Mutating a nanobody against an ABM domain-containing protein

The target was an ABM domain-containing protein from Actinomycetes: MPYAVIARYRVAPEDTAVVRAALEKMRTHTLREPGNLLYILHTDPADPAIFTIYEQYADESGFEAHKNTPHFAEHILGTIFPRLTERVVSFGSVLD

The starting nanobody, numbered sequentially along its chain, was: QVQLVESGGGSVQAGGSLRLSCAASGSLSGIDVLGWFRQAPGKEREGVAALLTSNGITYYANSVKGRFTVSLDNAKNTVYLQMNSLKPEDTALYYCAALDLSVRRVTGPGGYDYWGQGTQVTVSA

Computed backbone of the complex, before any changes:
Amino acid sequence: MPYAVIARYRVAPEDTAVVRAALEKMRTHTLREPGNLLYILHTDPADPAIFTIYEQYADESGFEAHKNTPHFAEHILGTIFPRLTERVVSFGSVLD
Amino acid sequence: QVQLVESGGGSVQAGGSLRLSCAASGSLSGIDVLGWFRQAPGKEREGVAALLTSNGITYYANSVKGRFTVSLDNAKNTVYLQMNSLKPEDTALYYCAALDLSVRRVTGPGGYDYWGQGTQVTVSA
Repeated sequence: MPYAVIARYRVAPEDTAVVRAALEKMRTHTLREPGNLLYILHTDPADPAIFTIYEQYADESGFEAHKNTPHFAEHILGTIFPRLTERVVSFGSVLD
Repeated sequence: QVQLVESGGGSVQAGGSLRLSCAASGSLSGIDVLGWFRQAPGKEREGVAALLTSNGITYYANSVKGRFTVSLDNAKNTVYLQMNSLKPEDTALYYCAALDLSVRRVTGPGGYDYWGQGTQVTVSA
């Protein structure tokens, strides 16, 4: 069954533009992964320093493969994570 | 639970080399990323290098790319940062950090769960 990941990232206000750009690149590459089903970026209407990413994978192994990609290392680990002040993640199985 | 202890810092002239070590106590099971950060006086902590434990993929900050190499010795549970062609601007307190991507909530700089106490690197002109 599809495996869902909901990630929320908080950054310093001055980092919002660079993190948004990195997330957009991340989306481009992730949508090409065979195991990814969707990758939707959100901002919080009340706080532009909060990003939410809703992701789905064909199964949990699809998410495992996603974490092992060069684009994950470059954009998530190299650009976004050093700028985070908080990260929250939730996981789910998609209900029919 | 992982405890991280850095070593190998010191003073060196510009152009020189140092190798930092970070010994992890306990199992690296569950740790997805091992990384190096640094903090110069009066500056914010910044990411330097990271390594994915599952497949060895690495990332480097642009300022150190081509000069620094991160590696992992699984048998010793030790991650290394080989620093070559050192410059005065590399002077900083260097931290080892570990990340478990399954942790549901992390607050604090860099989003990493576990941190060492740091080792000083000083590069003279």

Every structure and outcome here was computed, and none rests on a binding measurement.

The first variant combined D32P in CDR1 with L99V and S102H in CDR3, for a predicted loss against the starting design. The binder's Leu99 had rested against the target's Phe81 and Arg87, while its Asp32 and Ser102 made little contact. Valine may have shortened that reach, but the variant could not be placed reliably on the target. The starting design remained the current lead.

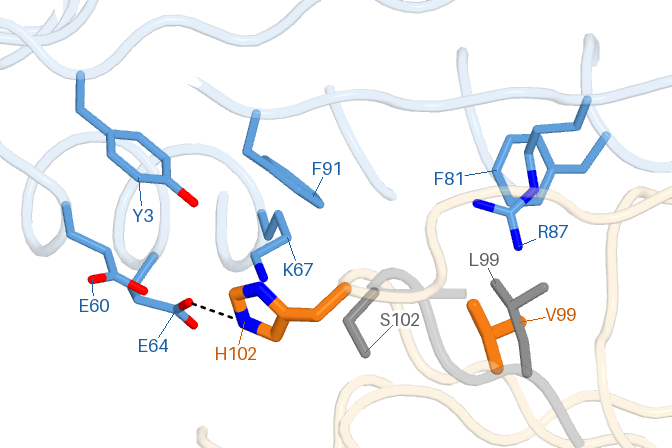
L99V and S102H near target Phe81, Arg87 and Phe91, with old side chains gray, new ones orange and target residues blue. Only one of the repeated predictions is pictured each time, with dashes for its possible hydrogen bonds; the text goes by what most predictions agree on, which may be fewer bonds.

With D100N and G111D in CDR3, predicted affinity decreased. Both original residues had hydrogen-bonded to target Arg87 through their backbones. An aspartate near arginine might seem attractive, but replacing glycine also restricts how a loop can bend. No dependable model emerged to show what happened.

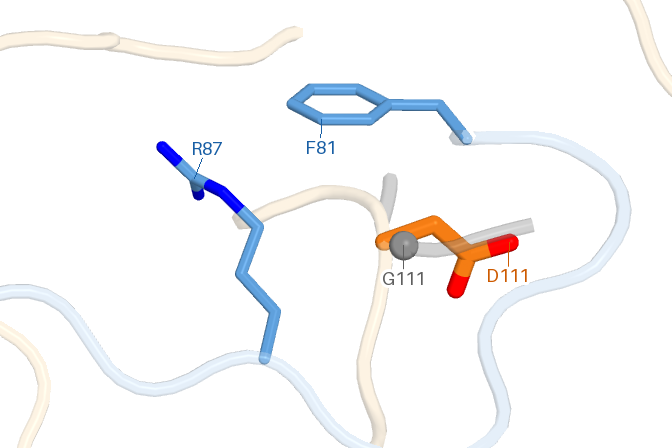
G111D beside target Phe81 and Arg87.

The CDR3 mutations S102F, R104D and G111L were expected to hurt. Binder Arg104 had paired its backbone with target Val89 and lain against Phe91. Aspartate lacks arginine's long chain for covering an aromatic ring, though with three mutations and an uncertain binding geometry the cause stayed open.

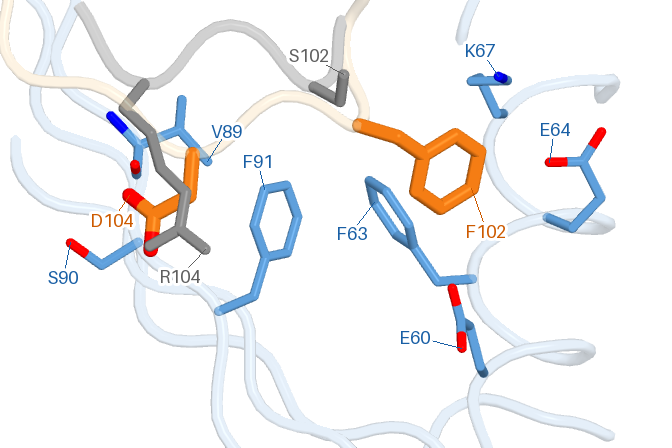
R104D and S102F with target Glu64, Val89 and Phe91.

Pairing S54Y with Y59Q in CDR2 left predicted affinity about the same. Tyr54 traded serine's hydrogen bond to target Asn68 for packing contact. Gln59 only grazed target Gly78, whereas tyrosine had covered Ala73, Glu74 and Gly78. The effects may have been small or may have cancelled, and neither mutation was kept.

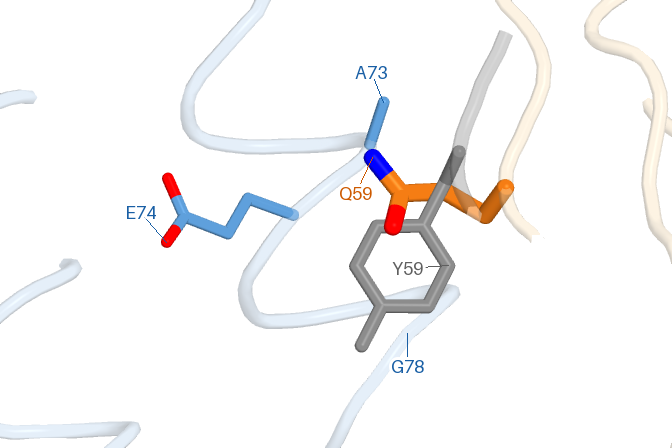
Y59Q facing target Ala73, Glu74 and Gly78.

L99F and G111S in CDR3 gave a predicted loss. Both positions had touched target Arg87, and Leu99 also met target Phe81. Each mutation added bulk, so crowding is plausible, but the modelled complex was too uncertain to confirm it.

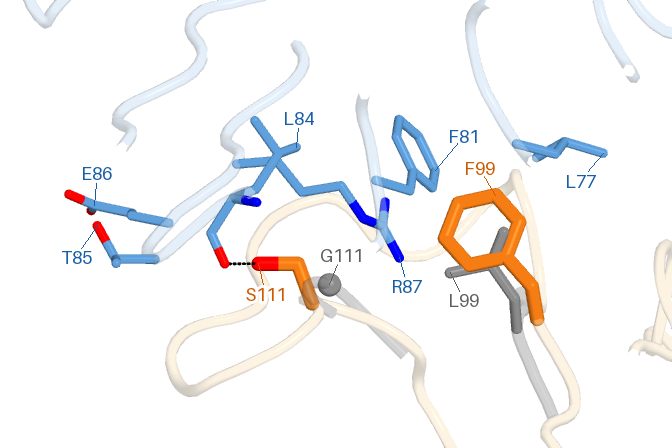
G111S and L99F around target Phe81 and Arg87.

When Y59G in CDR2 accompanied R104L in CDR3, predicted affinity decreased. Glycine removed the ring that had lain across target Ala73, Glu74 and Gly78, and leucine replaced the arginine against target Phe91. Lost packing is a reasonable guess, although the new contacts could not be established.

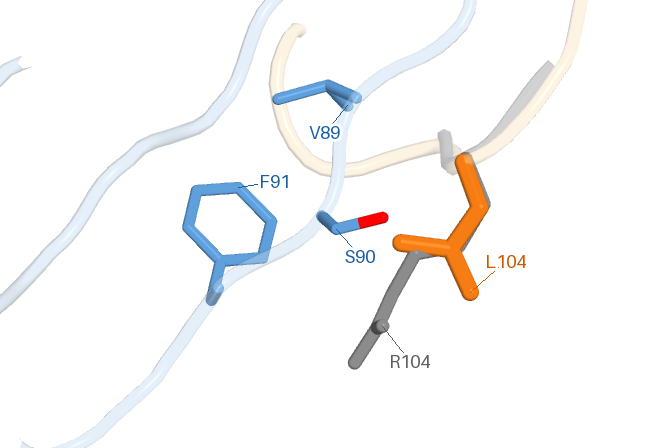
R104L alongside target Val89, Ser90 and Phe91.

A variant carrying L52D and Y59I in CDR2 and G111W in CDR3 showed a predicted loss. Binder Leu52 had made a nonpolar contact with target Leu77, a setting that generally suits aspartate poorly. The other mutations removed an aromatic contact and put great bulk in place of a glycine. Without a trustworthy structure, none could be singled out.

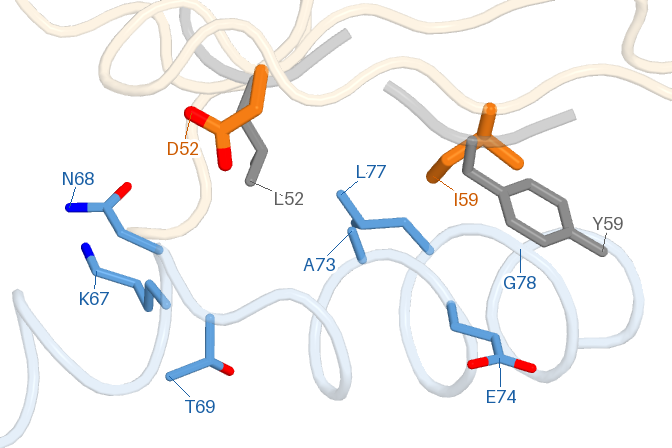
Y59I and L52D near target Ala73, Glu74 and Leu77.

G108K and G110I in CDR3 were expected to hurt. The two glycines had formed backbone hydrogen bonds with target Thr85 and Leu84, respectively. The replacements may have disturbed the shape of this stretch, but no clear binding arrangement was predicted.

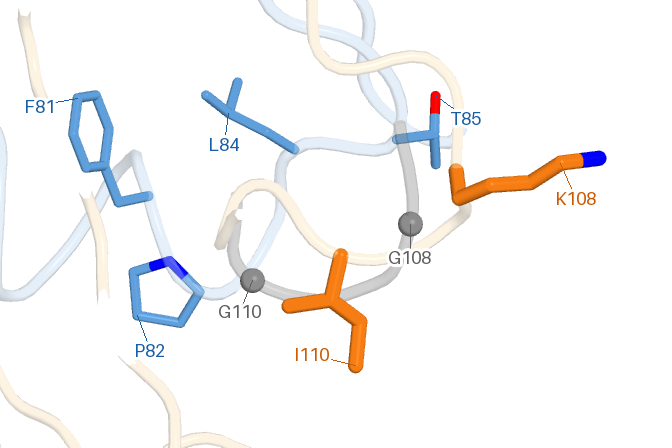
G110I and G108K beside target Phe81, Leu84 and Thr85.

Together, V103I, V106T and G108P in CDR3 were predicted to be roughly neutral. Ile103 gained a backbone hydrogen bond to target Arg87, and Thr106 kept the one valine had made. Pro108, which has no backbone NH, lost the bond to target Thr85, and backbone bonds from binder Asp100, Gly110 and Gly111 also disappeared. The contacts do not explain why this cost so little. The current lead was unchanged.

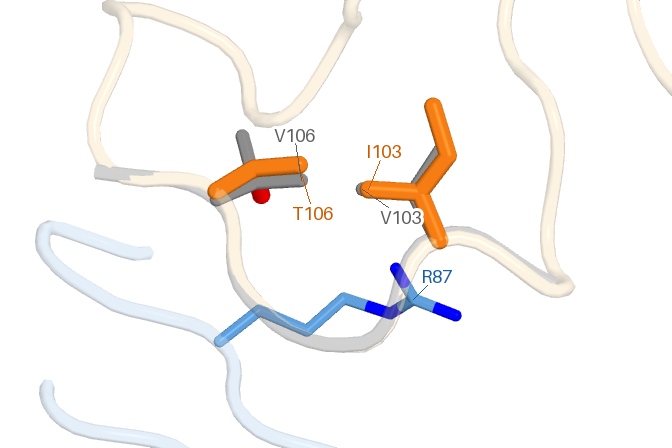
V106T and V103I next to target Arg87.

S54G in CDR2 and G110N in CDR3 produced a large predicted gain. Gly54 used its backbone to hydrogen-bond to target Asn68, previously serine's partner, and the backbone bond at binder position 110 moved from target Leu84 to Phe81. Elsewhere, binder Asp32 gained a salt bridge with target Lys67, and binder Leu52 shifted from target Leu77 to Ala73. This suggests that the nanobody settled somewhat differently, though neither mutation can be credited alone. Both were carried forward in the current lead.

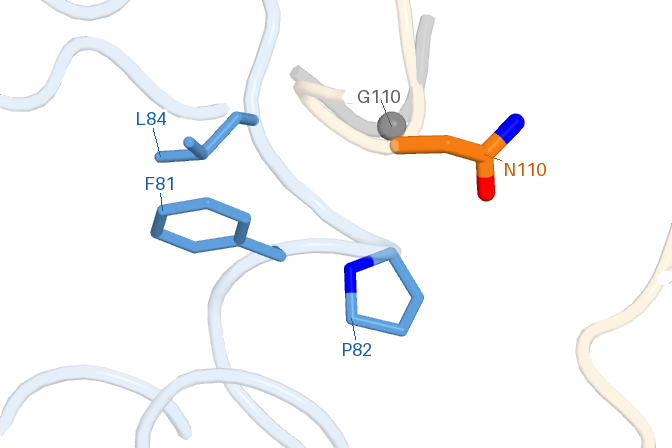
G110N with target Phe81, Pro82 and Leu84.

Adding R105H and P109W in CDR3 sharply decreased predicted affinity. Binder Arg105 had formed a salt bridge with target Glu86. Histidine, usually uncharged, offered a hydrogen bond instead while still touching target Val88. Trp109, like the proline before it, only skimmed the target. The missing charge pair is a likely contributor, as is the loss of proline's rigidity.

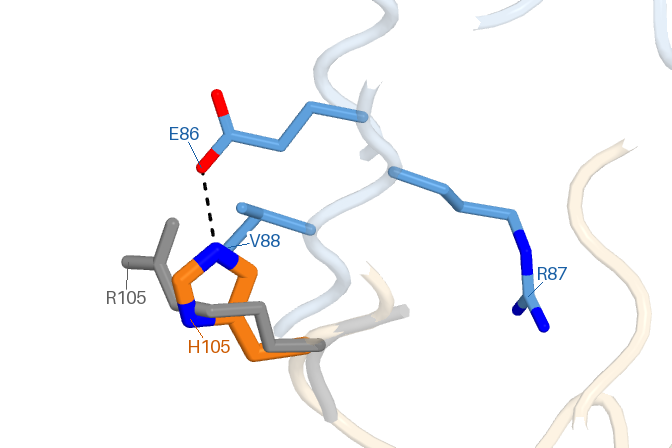
R105H against target Glu86, Arg87 and Val88.

The CDR3 pair S102R and V106T brought a predicted loss. Arg102 kept serine's contact with target Phe91 and added salt bridges to Glu60 and Glu64 and a hydrogen bond to Tyr3, but approached the target's positive Lys67. Thr106 retained the backbone bond to target Arg87 without valine's packing. Binder Gly111 lost its hydrogen bond to Arg87, and binder Asp113 its salt bridge. These costs may have outweighed the new attractions.

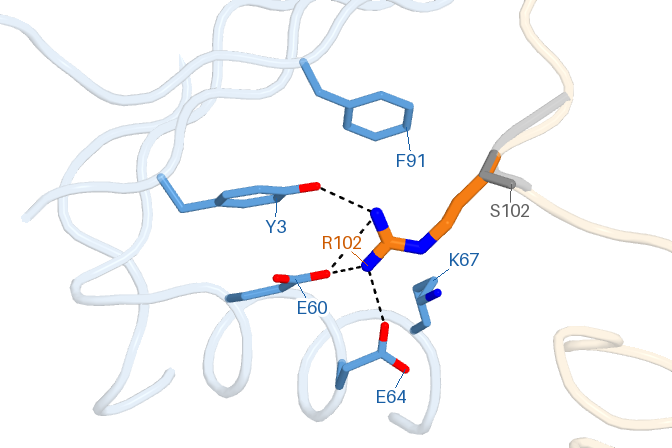
S102R among target Tyr3, Glu60, Glu64, Lys67 and Phe91.

Combining S102R, V103I and V106T also decreased predicted affinity relative to the current lead. Here Arg102 bridged to target Glu64 alone, still near Lys67, and Ile103 remained as marginal as valine had been. Thr106 added a hydrogen bond to target Arg87, but binder Asn110 and Gly111 lost their backbone bonds, which may have offset it.

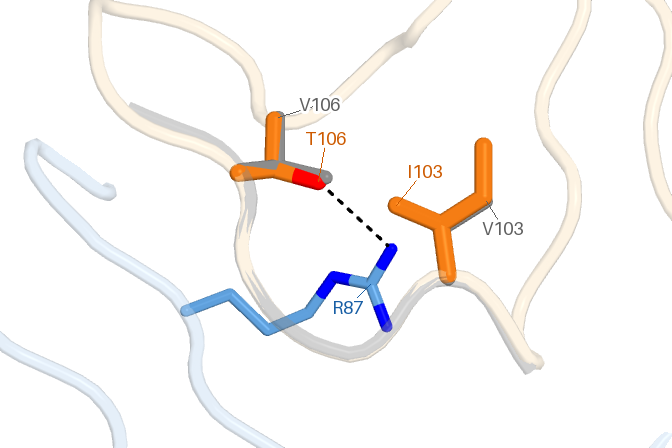
V106T and V103I near target Arg87.

S102R, V106T and D113N, all in CDR3, greatly increased predicted affinity. Arg102 formed salt bridges with target Glu60 and Glu64, Thr106 held the backbone bond to target Arg87, and Asn113 gave up aspartate's salt bridge to Arg87 without finding a new partner. Binder Ile57 and Pro109 gained contacts with target Thr69 and Pro82, respectively.

Since S102R and V106T by themselves had given a predicted loss, D113N made the difference in this background. Its own contacts do not explain why, though removing the charge may have let the loop sit more favorably. This variant became the current lead, with all three mutations retained.

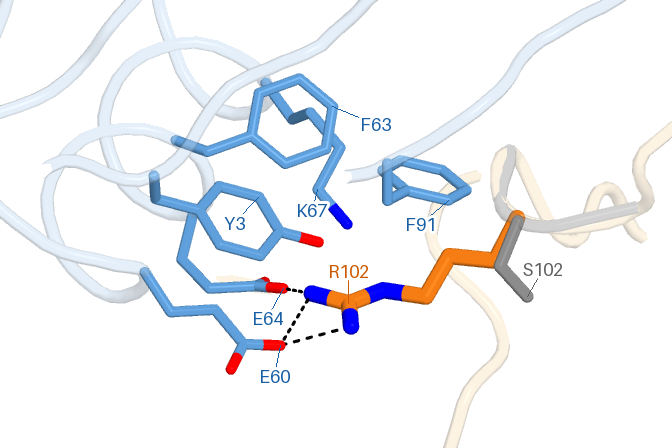
S102R with target Glu60, Glu64, Lys67 and Phe91.

L99V and L101H in CDR3 were expected to hurt considerably. Val99 still reached target Phe81. His101 kept leucine's contacts with target Lys67 and Phe72, but lost Phe81 and the backbone bond to Arg87. A polar ring probably fits this largely hydrophobic patch less well, although L99V may have shared the cost.

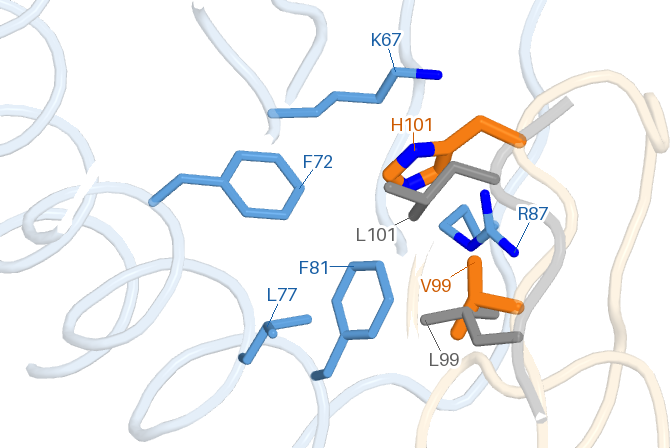
L101H and L99V by target Lys67, Phe72, Phe81 and Arg87.

G54L in CDR2, with R102N and P109L in CDR3, led to a large predicted loss. Leu54 touched target Asn68 without glycine's hydrogen bond. The short, neutral Asn102 stayed against target Phe91 but forfeited the salt bridges to Glu60 and Glu64, and Leu109 lost proline's contact with target Pro82. Any of these could have contributed.

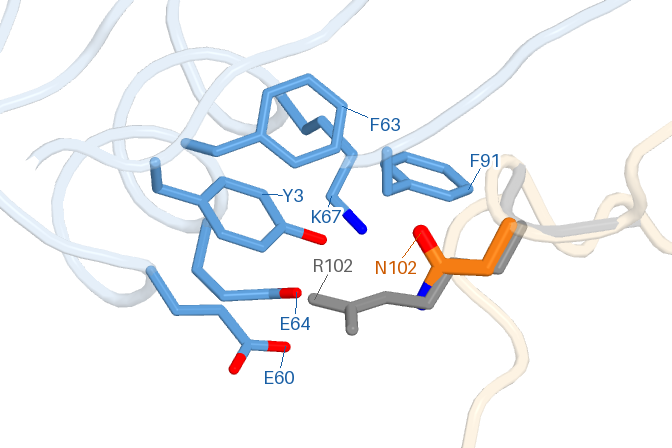
R102N near target Glu60, Glu64 and Phe91.

With L99I and L101I in CDR3, predicted affinity decreased steeply. Both isoleucines kept the leucines' contacts, and Ile101 even added target Phe63, so local contacts do not account for the result. Branching nearer the backbone may have shifted the binder, since its Gly54, Ile57 and Pro109 lost interactions with target Asn68, Thr69 and Pro82.

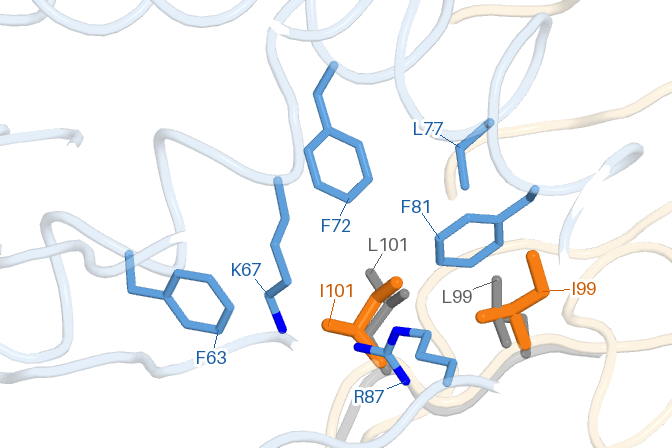
L101I and L99I amid target Phe63, Phe72 and Phe81.

Y59K in CDR2 and P109V in CDR3 gave a large predicted loss. Lys59 touched only Ala73 of the target helix that tyrosine had covered, and Val109 let go of target Pro82. The neighboring binder residues Gly108 and Asn110 lost their backbone bonds, suggesting that proline had helped hold this turn in shape.

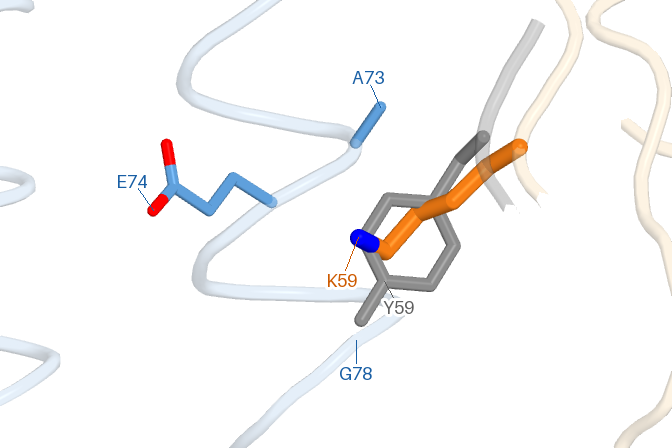
Y59K opposite target Ala73, Glu74 and Gly78.

The best design overall carried S54G, S102R, V106T, G110N and D113N, with a confidently modelled interface and a large predicted gain over the start: QVQLVESGGGSVQAGGSLRLSCAASGSLSGIDVLGWFRQAPGKEREGVAALLTGNGITYYANSVKGRFTVSLDNAKNTVYLQMNSLKPEDTALYYCAALDLRVRRTTGPNGYNYWGQGTQVTVSA

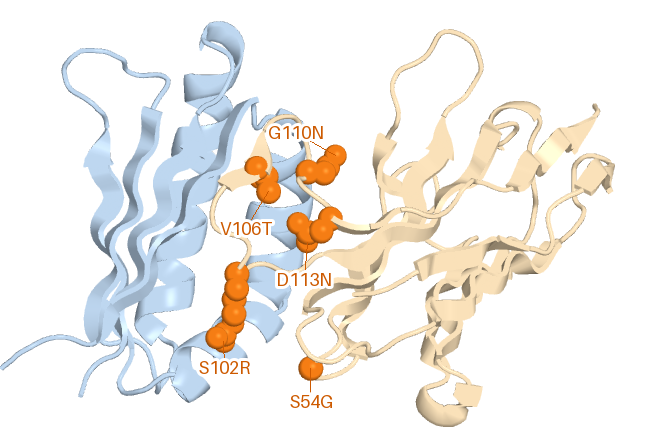
The final complex, with the target pale blue, the binder pale orange and side chains that differ from the start as orange spheres.

For this target, the predictions favor a CDR3 whose backbone pairs with target Val89, Arg87, Thr85 and Phe81 through binder positions 104, 106, 108 and 110. They favor leucines at binder positions 99 and 101 against the target's Phe81 region, Arg105 opposite target Glu86, and proline at 109. In the other loops, they favor Asp32 near target Lys67 and Tyr59 across the target helix, although glutamine at 59 was tolerated alongside S54Y.

The predicted gains came in combinations: binder Gly54 with Asn110, and Arg102 facing target Glu60 and Glu64 with Thr106 and a neutral Asn113. The predictions argue against exchanging the two CDR3 leucines, even for close relatives, and against replacing binder Arg104, Arg105, Pro109 or Gly111, with the caution that each of these was changed only alongside other mutations.